# Mutating a nanobody against a Fusobacterium NAD-binding protein

The target is an NAD-binding protein from Fusobacterium, or possibly one domain of it. The site we examine combines helical surface, a beta strand and adjoining loops.

Target sequence: MEADEIEKYTLLLANIERAEIIITATNDDNTNLMITQIAKKICNVPKVIARVFDPTRQKLYEDFGIETISPISLSIEKFKSLV

Starting nanobody: DVQLVESGGGLVQAGGSLRLSCAASGFTFSNYSMYWGRQAPGKGREWVSGITYDGGVIAYASSVKGRFTISRDNAKNTLYLQMNNLKPEDTALYYCVKDSRPGGYYLVPRDDDDYWGQGTQVTVSS

Structure prediction before any mutation:
């Protein structure tokens, strides 16, 4: 991650430490990842939740301590439950 | 001419719900991050929640955690705040706030250039 990109998002999230919860649900998994990493690791927001379109990326978020919601994973679980 | 007209306030018993609306005009609503702020009697202004221009990023203050939901309808130029499980501490004048900067992922008002509406009163009785 380039230093200019980190600095850009840090400026956009300035003073966000007052937030208890941040939810990222943009249409871009990379943008969601970037914002959630900054919120969690730099801004120390206690609860950060990300929508993840590609379920193979959930472990990456979890490794950073970020909660995820995956529409694809939820759909698969629903199919399994209907047997 | 930027205008923000809040509505939906009123008197409600503790544990109740209200839905606030903010009708926006005079600017391209879908280009700007929007916020709800509030001011309780005798206190300073408090940021409550923010939502980015596209609705893709949302943030909440600890005081409203799990009880309030911010949303926007860019087709109707309207910002919403659904308030559930209201407490006497939520009694305040609630303001719709427009960020001065287009685009970006702004979630908290930063400067004096932000535009604040006239507010709608919410009173929560015990």
């Amino acid at each position: 991650m380039e230093a200019d990109e980190i600095e850009k998002y840090t400026l956009l999230l300035a003073n966000i430490e007052r937030a208890e919860i941040i939810i990222t649900a943009t249409n871009d998994d990379n943008t969601n990842l970037m914002i959630t990493q900054i919120a969690k690791k730099i801004c120390n927001v206690p609860k950060v939740i990300a929508r993840v379109f590609d379920p193979t990326r959930q472990k990456l978020y979890e490794d950073f301590g970020i909660e995820t919601i995956s529409p694809i994973s939820l759909s698969i679980e629903k199919f399994k439950s209907l047997v | 001419d930027v205008q923000l007209v809040e509505s939906g306030g009123g008197l409600v018993q503790a544990g109740g719900s209200l839905r606030l609306s903010c009708a926006a005009s005079g600017f391209t609503f879908s280009n700007y991050s929007m916020y709800w702020g509030r001011q309780a009697p005798g206190k300073g202004r408090e940021w409550v929640s923010g939502i980015t221009y596209d609705g893709g990023v949302i943030a909440y203050a600890s005081s409203v955690k799990g009880r309030f939901t911010i949303s926007r309808d860019n087709a109707k130029n309207t910002l919403y705040l659904q308030m559930n499980n209201l407490k006497p501490e939520d009694t305040a004048l609630y303001y719709c706030v427009k960020d001065s900067r287009p685009g970006g992922y702004y979630l908290v008002p930063r400067d004096d250039d932000d535009y604040w509406g006239q507010g709608t009163q919410v009173t929560v009785s015990s």

All structures and binding effects here are computed, not measured. Residues are numbered sequentially along each chain, without an antibody numbering scheme. Each step mutates the parent, meaning the best design so far. The starting nanobody has no reliable modelled placement on the target, so its contacts are unknown.

## Step 1: G56Q

Q: True or false: G56Q, adding a polar side chain to the binder's CDR2 loop, would boost predicted affinity.

A: False; predicted affinity goes down. Neither design docks convincingly, so contacts cannot tell us why.

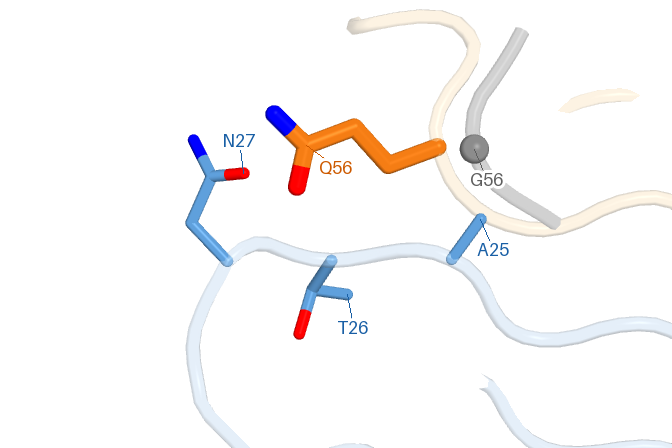
G56Q near target Ala25, Thr26 and Asn27, with the old side chain gray, the new one orange and target residues blue. Throughout, dashed lines are the polar contacts of just the one model drawn; the description keeps to bonds found in a majority of the models.

## Step 2: Y106L

Q: If Y106L replaced an aromatic ring in CDR3 with an aliphatic branch, would you expect a stronger or weaker binder?

A: Weaker, by prediction. The placement remains uncertain.

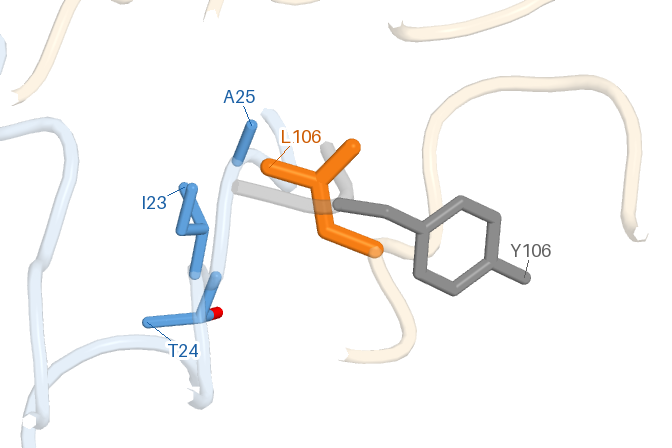
Y106L near target Ile23, Thr24 and Ala25, with the old binder laid onto the new pose.

## Step 3: Y106I and R110K

Q: What does Y106I, paired with the charge-preserving R110K in CDR3, do to binding?

A: The pair weakens predicted binding. No dependable pose emerges, and we cannot separate the two effects.

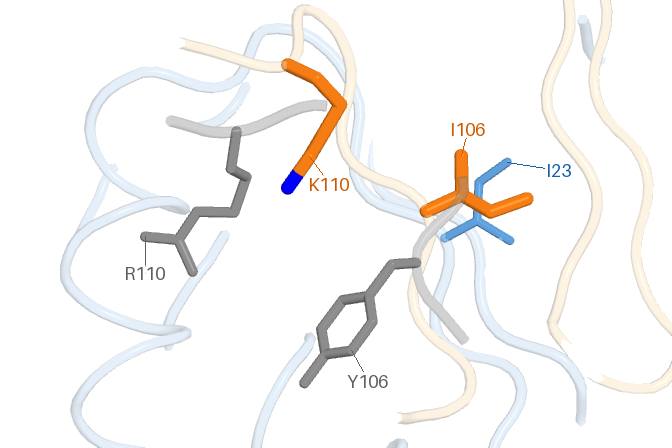
Y106I and R110K with target Ile23, the old binder laid onto the new pose.

## Step 4: I58V and Y105H

Q: Suppose we swap in I58V in CDR2 and Y105H in CDR3, both smaller side chains. Is that an upgrade?

A: No, a predicted downgrade. The interface stays unresolved, and either mutation could be responsible.

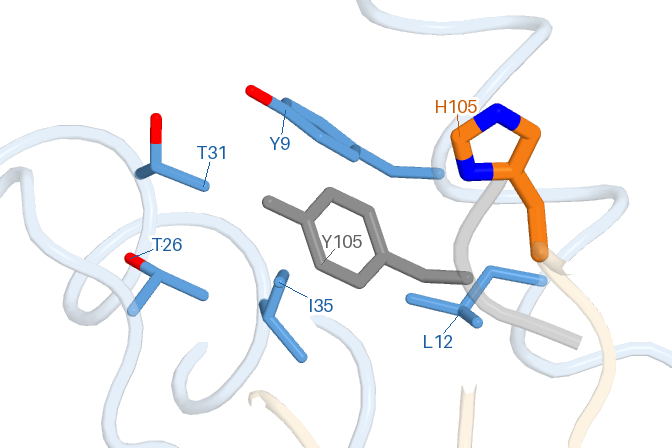
Y105H near target Tyr9, Leu12, Thr26, Thr31 and Ile35.

## Step 5: A59Y

Q: Is A59Y, replacing a CDR2 methyl group with a large aromatic side chain, predicted to improve on the parent?

A: No, the prediction is a setback, with no trustworthy contacts to explain it.

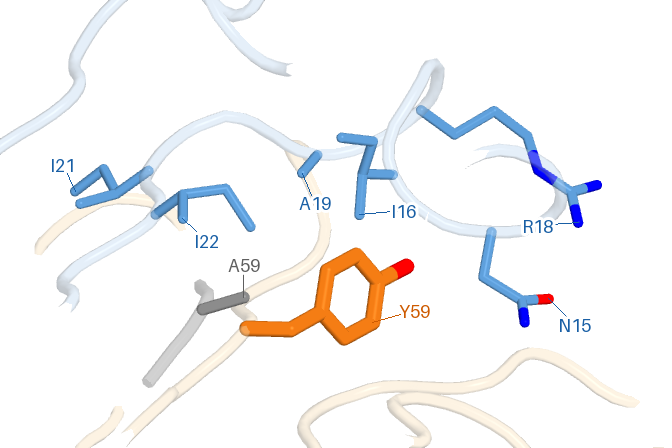
A59Y near target Asn15, Ile16, Arg18, Ala19, Ile21 and Ile22.

## Step 6: V57L

Q: Does V57L, one extra carbon in CDR2, leave the target bound more firmly?

A: No, less firmly in the model, which still cannot settle on a placement.

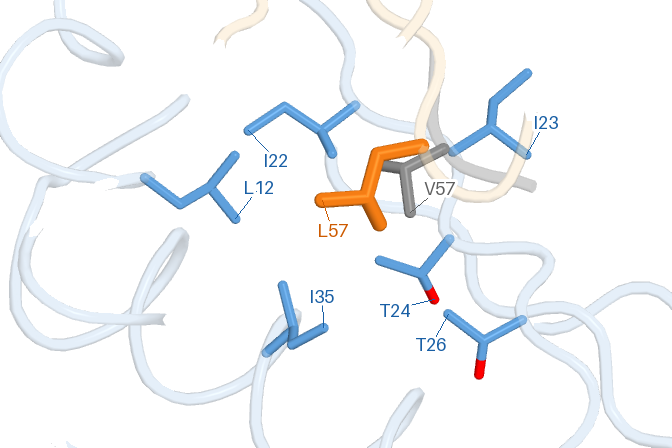
V57L near target Leu12, Ile22, Ile23, Thr24, Thr26 and Ile35.

## Step 7: L107F

Q: True or false: L107F, a bulkier hydrophobe in CDR3, would raise affinity.

A: False; computed affinity falls. Without a reliable pose, the cause stays open.

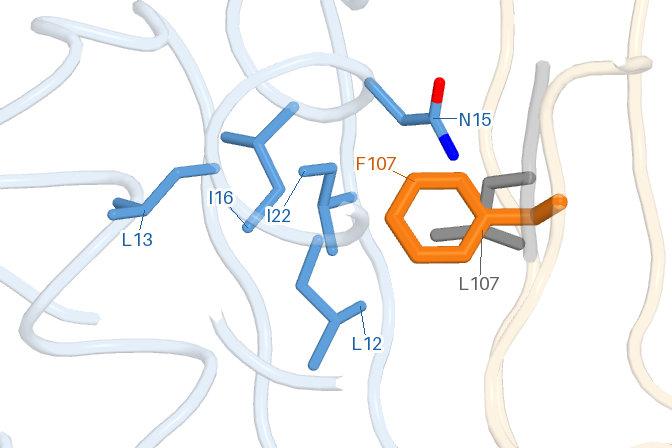
L107F near target Leu12, Leu13, Asn15, Ile16 and Ile22.

## Step 8: V57E

Q: If V57E put a negative charge in CDR2, would you call the binder stronger or weaker?

A: Weaker, the model predicts, and again the docking is too uncertain to interpret.

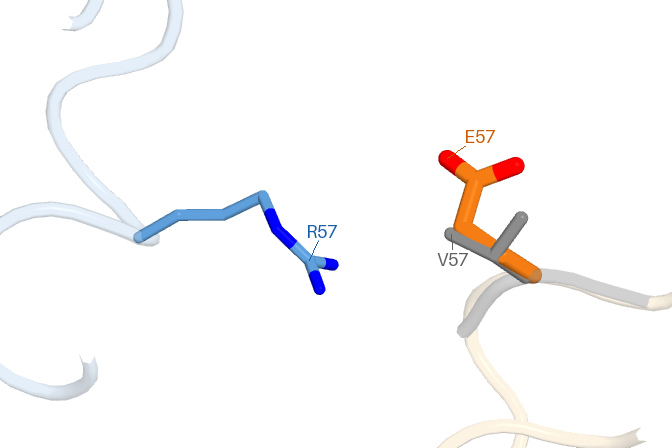
V57E near target Arg57, with the old binder laid onto the new pose.

## Step 9: Y106S

Q: What does Y106S, shrinking the CDR3 tyrosine to a small polar residue, do to binding?

A: It strengthens predicted binding, and a credible pose appears. Binder Ser106 only grazes target Leu11 and Leu12. Since leucine failed to help here, as did isoleucine alongside R110K, shedding hydrophobic bulk may let the loop settle. Y106S joins the parent.

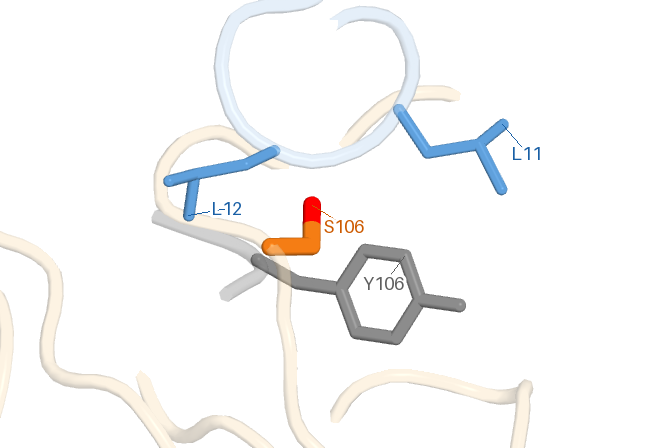
Y106S beside target Leu11 and Leu12.

## Step 10: I58W

Q: Binder Ile58 makes a backbone-to-backbone hydrogen bond with target Ile23. Suppose we swap in I58W. Is that an upgrade?

A: Yes, a predicted upgrade. Trp58 keeps the bond and lies against target Ile23 and Ala25. Binder Val57 and Ala59 now meet target Ile22, and binder Tyr60 meets target Ile21. The broad indole probably covers nonpolar surface and helps seat this stretch along the target strand. I58W is carried forward.

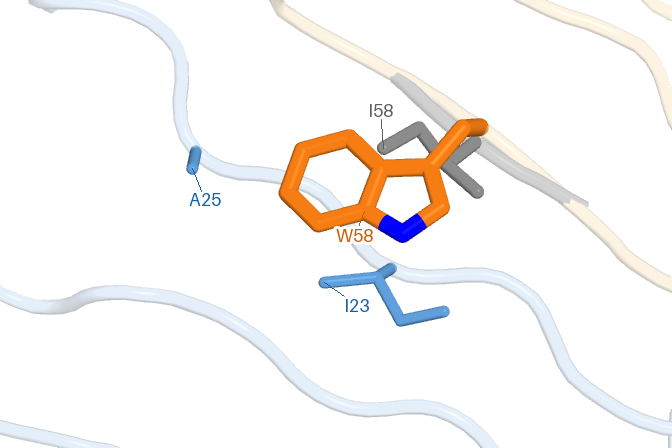
I58W beside target Ile23 and Ala25.

## Step 11: Y105R

Q: Binder Tyr105 rests on target Lys8 and Leu12. Is Y105R predicted to improve on the parent?

A: No, the prediction is roughly equal. The ring's packing disappears, but Arg105 forms a backbone-to-backbone hydrogen bond with target Leu12, and binder Ser106 bonds to the backbone of target Leu11. These gains may offset the loss. The parent stays.

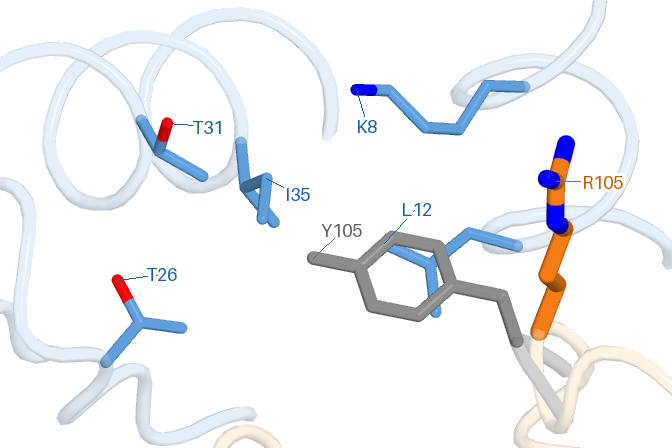
Y105R near target Lys8, Leu12, Thr26, Thr31 and Ile35.

## Step 12: L107M

Q: Binder Leu107 nestles against target Leu12, Ile16 and Ile22. Does L107M leave the target bound more firmly?

A: No, about as firmly in the model. Met107 retains only Ile22, and binder Tyr105 loses its packing on target Lys8 and Leu12. Backbone hydrogen bonds appear from binder Gly56 to target Thr26 and from binder Pro109 to target Asn15, perhaps compensating. Leu107 stays.

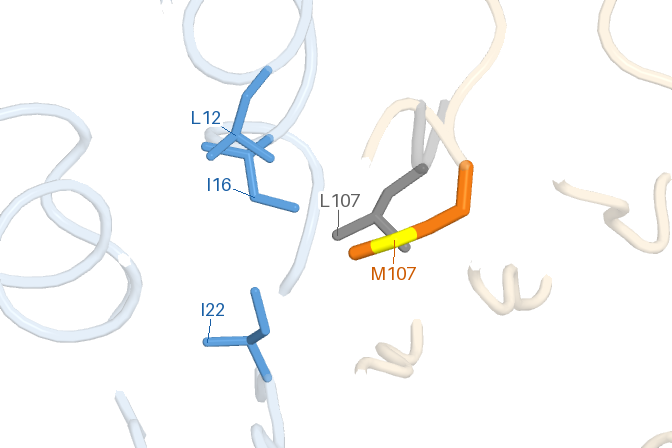
L107M beside target Leu12, Ile16 and Ile22.

## Step 13: V108L

Q: Binder Val108, in CDR3, touches target Asn15 and Ile16. True or false: V108L would boost affinity.

A: False; predicted affinity drops. Leu108 keeps Asn15 but loses Ile16. Binder Tyr105 gains target Thr31 and Ile35, and binder Gly56 gains a backbone hydrogen bond with target Thr26, yet these do not rescue it. The longer side chain may fit this spot less snugly.

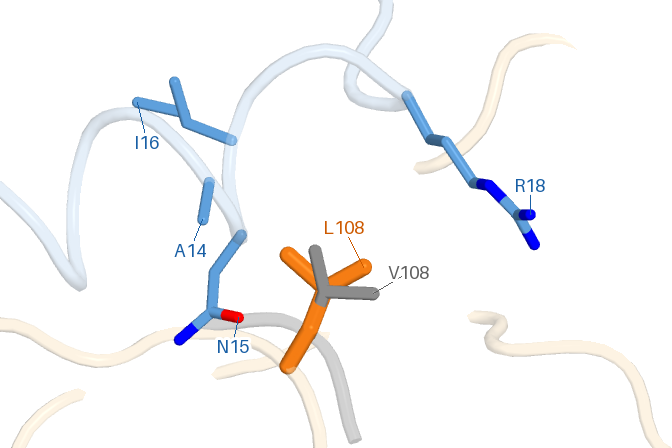
V108L near target Ala14, Asn15, Ile16 and Arg18.

## Step 14: V57L

Q: In the current parent, binder Val57 sits against target Ile22 and Thr24. If V57L were made now, would the binder be stronger or weaker?

A: Far weaker, by prediction, and the pose becomes unreliable. Leucine and glutamate both lost here earlier, too. Compact, beta-branched valine suits strand geometry, and longer side chains may lack room.

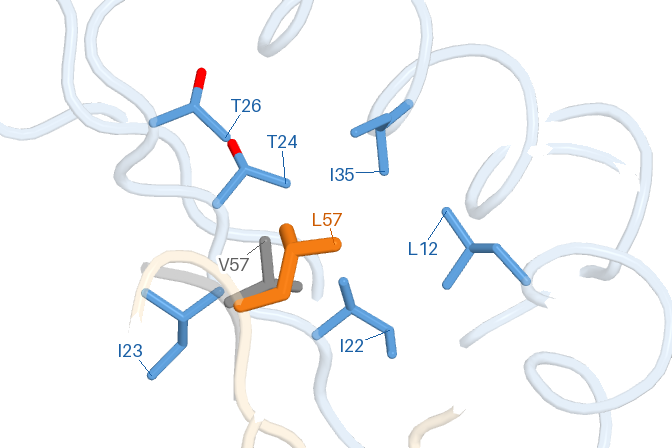
V57L near target Leu12, Ile22, Ile23, Thr24, Thr26 and Ile35.

## Step 15: S33K

Q: Binder Ser33, in CDR1, has no consistent contact with the target. What does S33K do to binding?

A: It greatly weakens predicted binding, and the model can no longer place the binder reliably. Direct contacts do not explain this; a long, charged lysine might disturb the neighbouring binder loops.

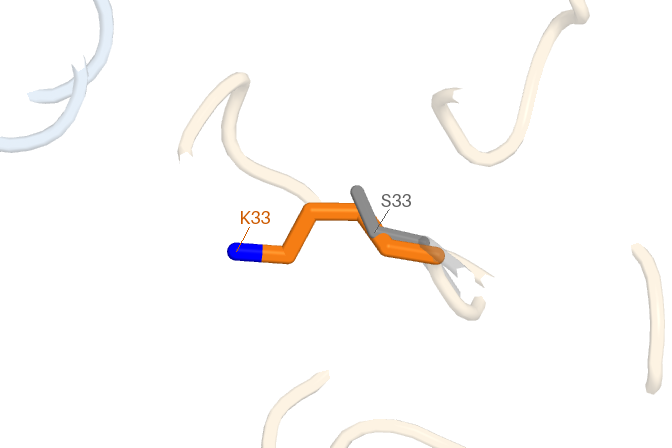
S33K, with no target residue close enough to be drawn.

## Step 16: G56S and Y105W

Q: Binder Gly56 shares a backbone hydrogen bond with target Ala25, while binder Tyr105 leans on target Lys8 and Leu12. Suppose we swap in G56S and Y105W. Is that an upgrade?

A: Yes, a predicted upgrade. Ser56 keeps its bond and adds contact with target Thr26. Trp105 keeps both packing partners and hydrogen-bonds to the backbone of target Lys8, plausibly through its indole NH. Each adds an interaction, but neither is tested alone, so credit belongs to the pair. Both enter the parent.

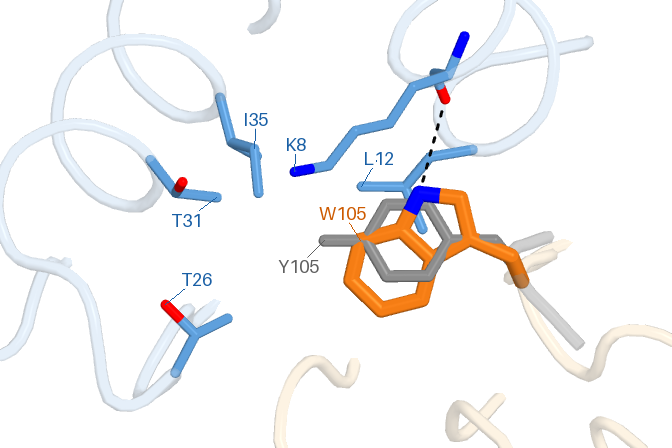
Y105W near target Lys8, Leu12, Thr26, Thr31 and Ile35.

## Step 17: T52F

Q: Binder Thr52, in CDR2, just brushes target Leu12. Is T52F predicted to improve on the parent?

A: No, it is a large predicted setback, and the placement becomes uncertain. Phenylalanine might seem a natural partner for leucine, but its ring probably crowds the interface.

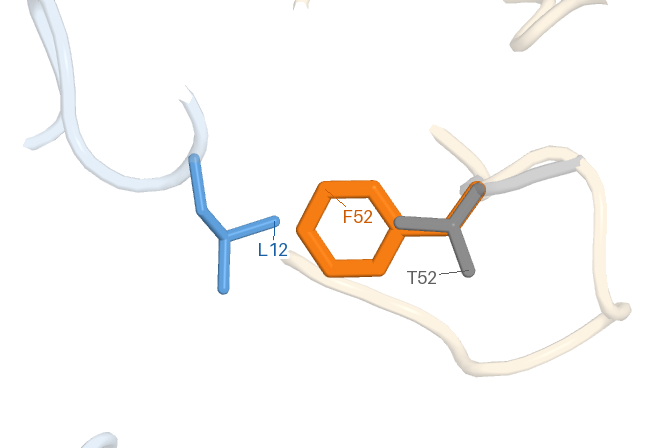
T52F near target Leu12, with the variant laid onto the earlier design's pose.

## What this target wants

The best design is that of step 16, carrying G56S, I58W, Y105W and Y106S. Its predicted binding is far better than the start's, although the modelled interface is only moderately confident.

Final sequence: DVQLVESGGGLVQAGGSLRLSCAASGFTFSNYSMYWGRQAPGKGREWVSGITYDGSVWAYASSVKGRFTISRDNAKNTLYLQMNNLKPEDTALYYCVKDSRPGGWSLVPRDDDDYWGQGTQVTVSS

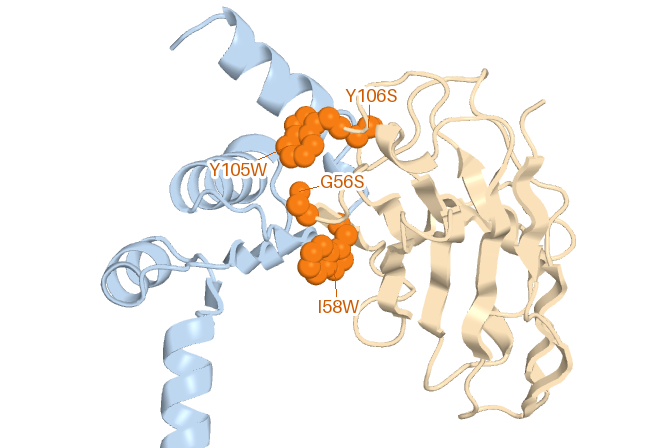
The whole final complex, with the target pale blue, the binder pale orange and side chains that differ from the start as orange spheres.

The predictions favor a binder that pairs backbones with the target's strand and adjoining loop: binder Ser56 with target Ala25, Trp58 with Ile23, and Tyr60 with Glu20 and Ile21. Along this stretch, they prefer a large aromatic at binder position 58 and compact Val57 and Ala59 against target Ile22. The binder's framework also contributes, with Lys65 forming a salt bridge to target Glu20 and Trp47 covering target Arg18 and Ala19.

On the helical side, the predictions favor small, polar Ser106 in the binder and nonpolar neighbours: Leu107 against target Leu12, Ile16 and Ile22, and Val108 against target Asn15, Ile16 and Arg18. Binder Trp105 suits target Lys8 and Leu12, though its support comes only in combination with Ser56. Arginine at 105 and methionine at 107 appear tolerated without gain.

Above all, the predictions argue against added bulk at binder positions 33, 52 and 57, and also against leucine at 108. Gln56, Tyr59, Leu106 and Phe107 are disfavored in the binder too, on less certain evidence from designs without a reliable pose.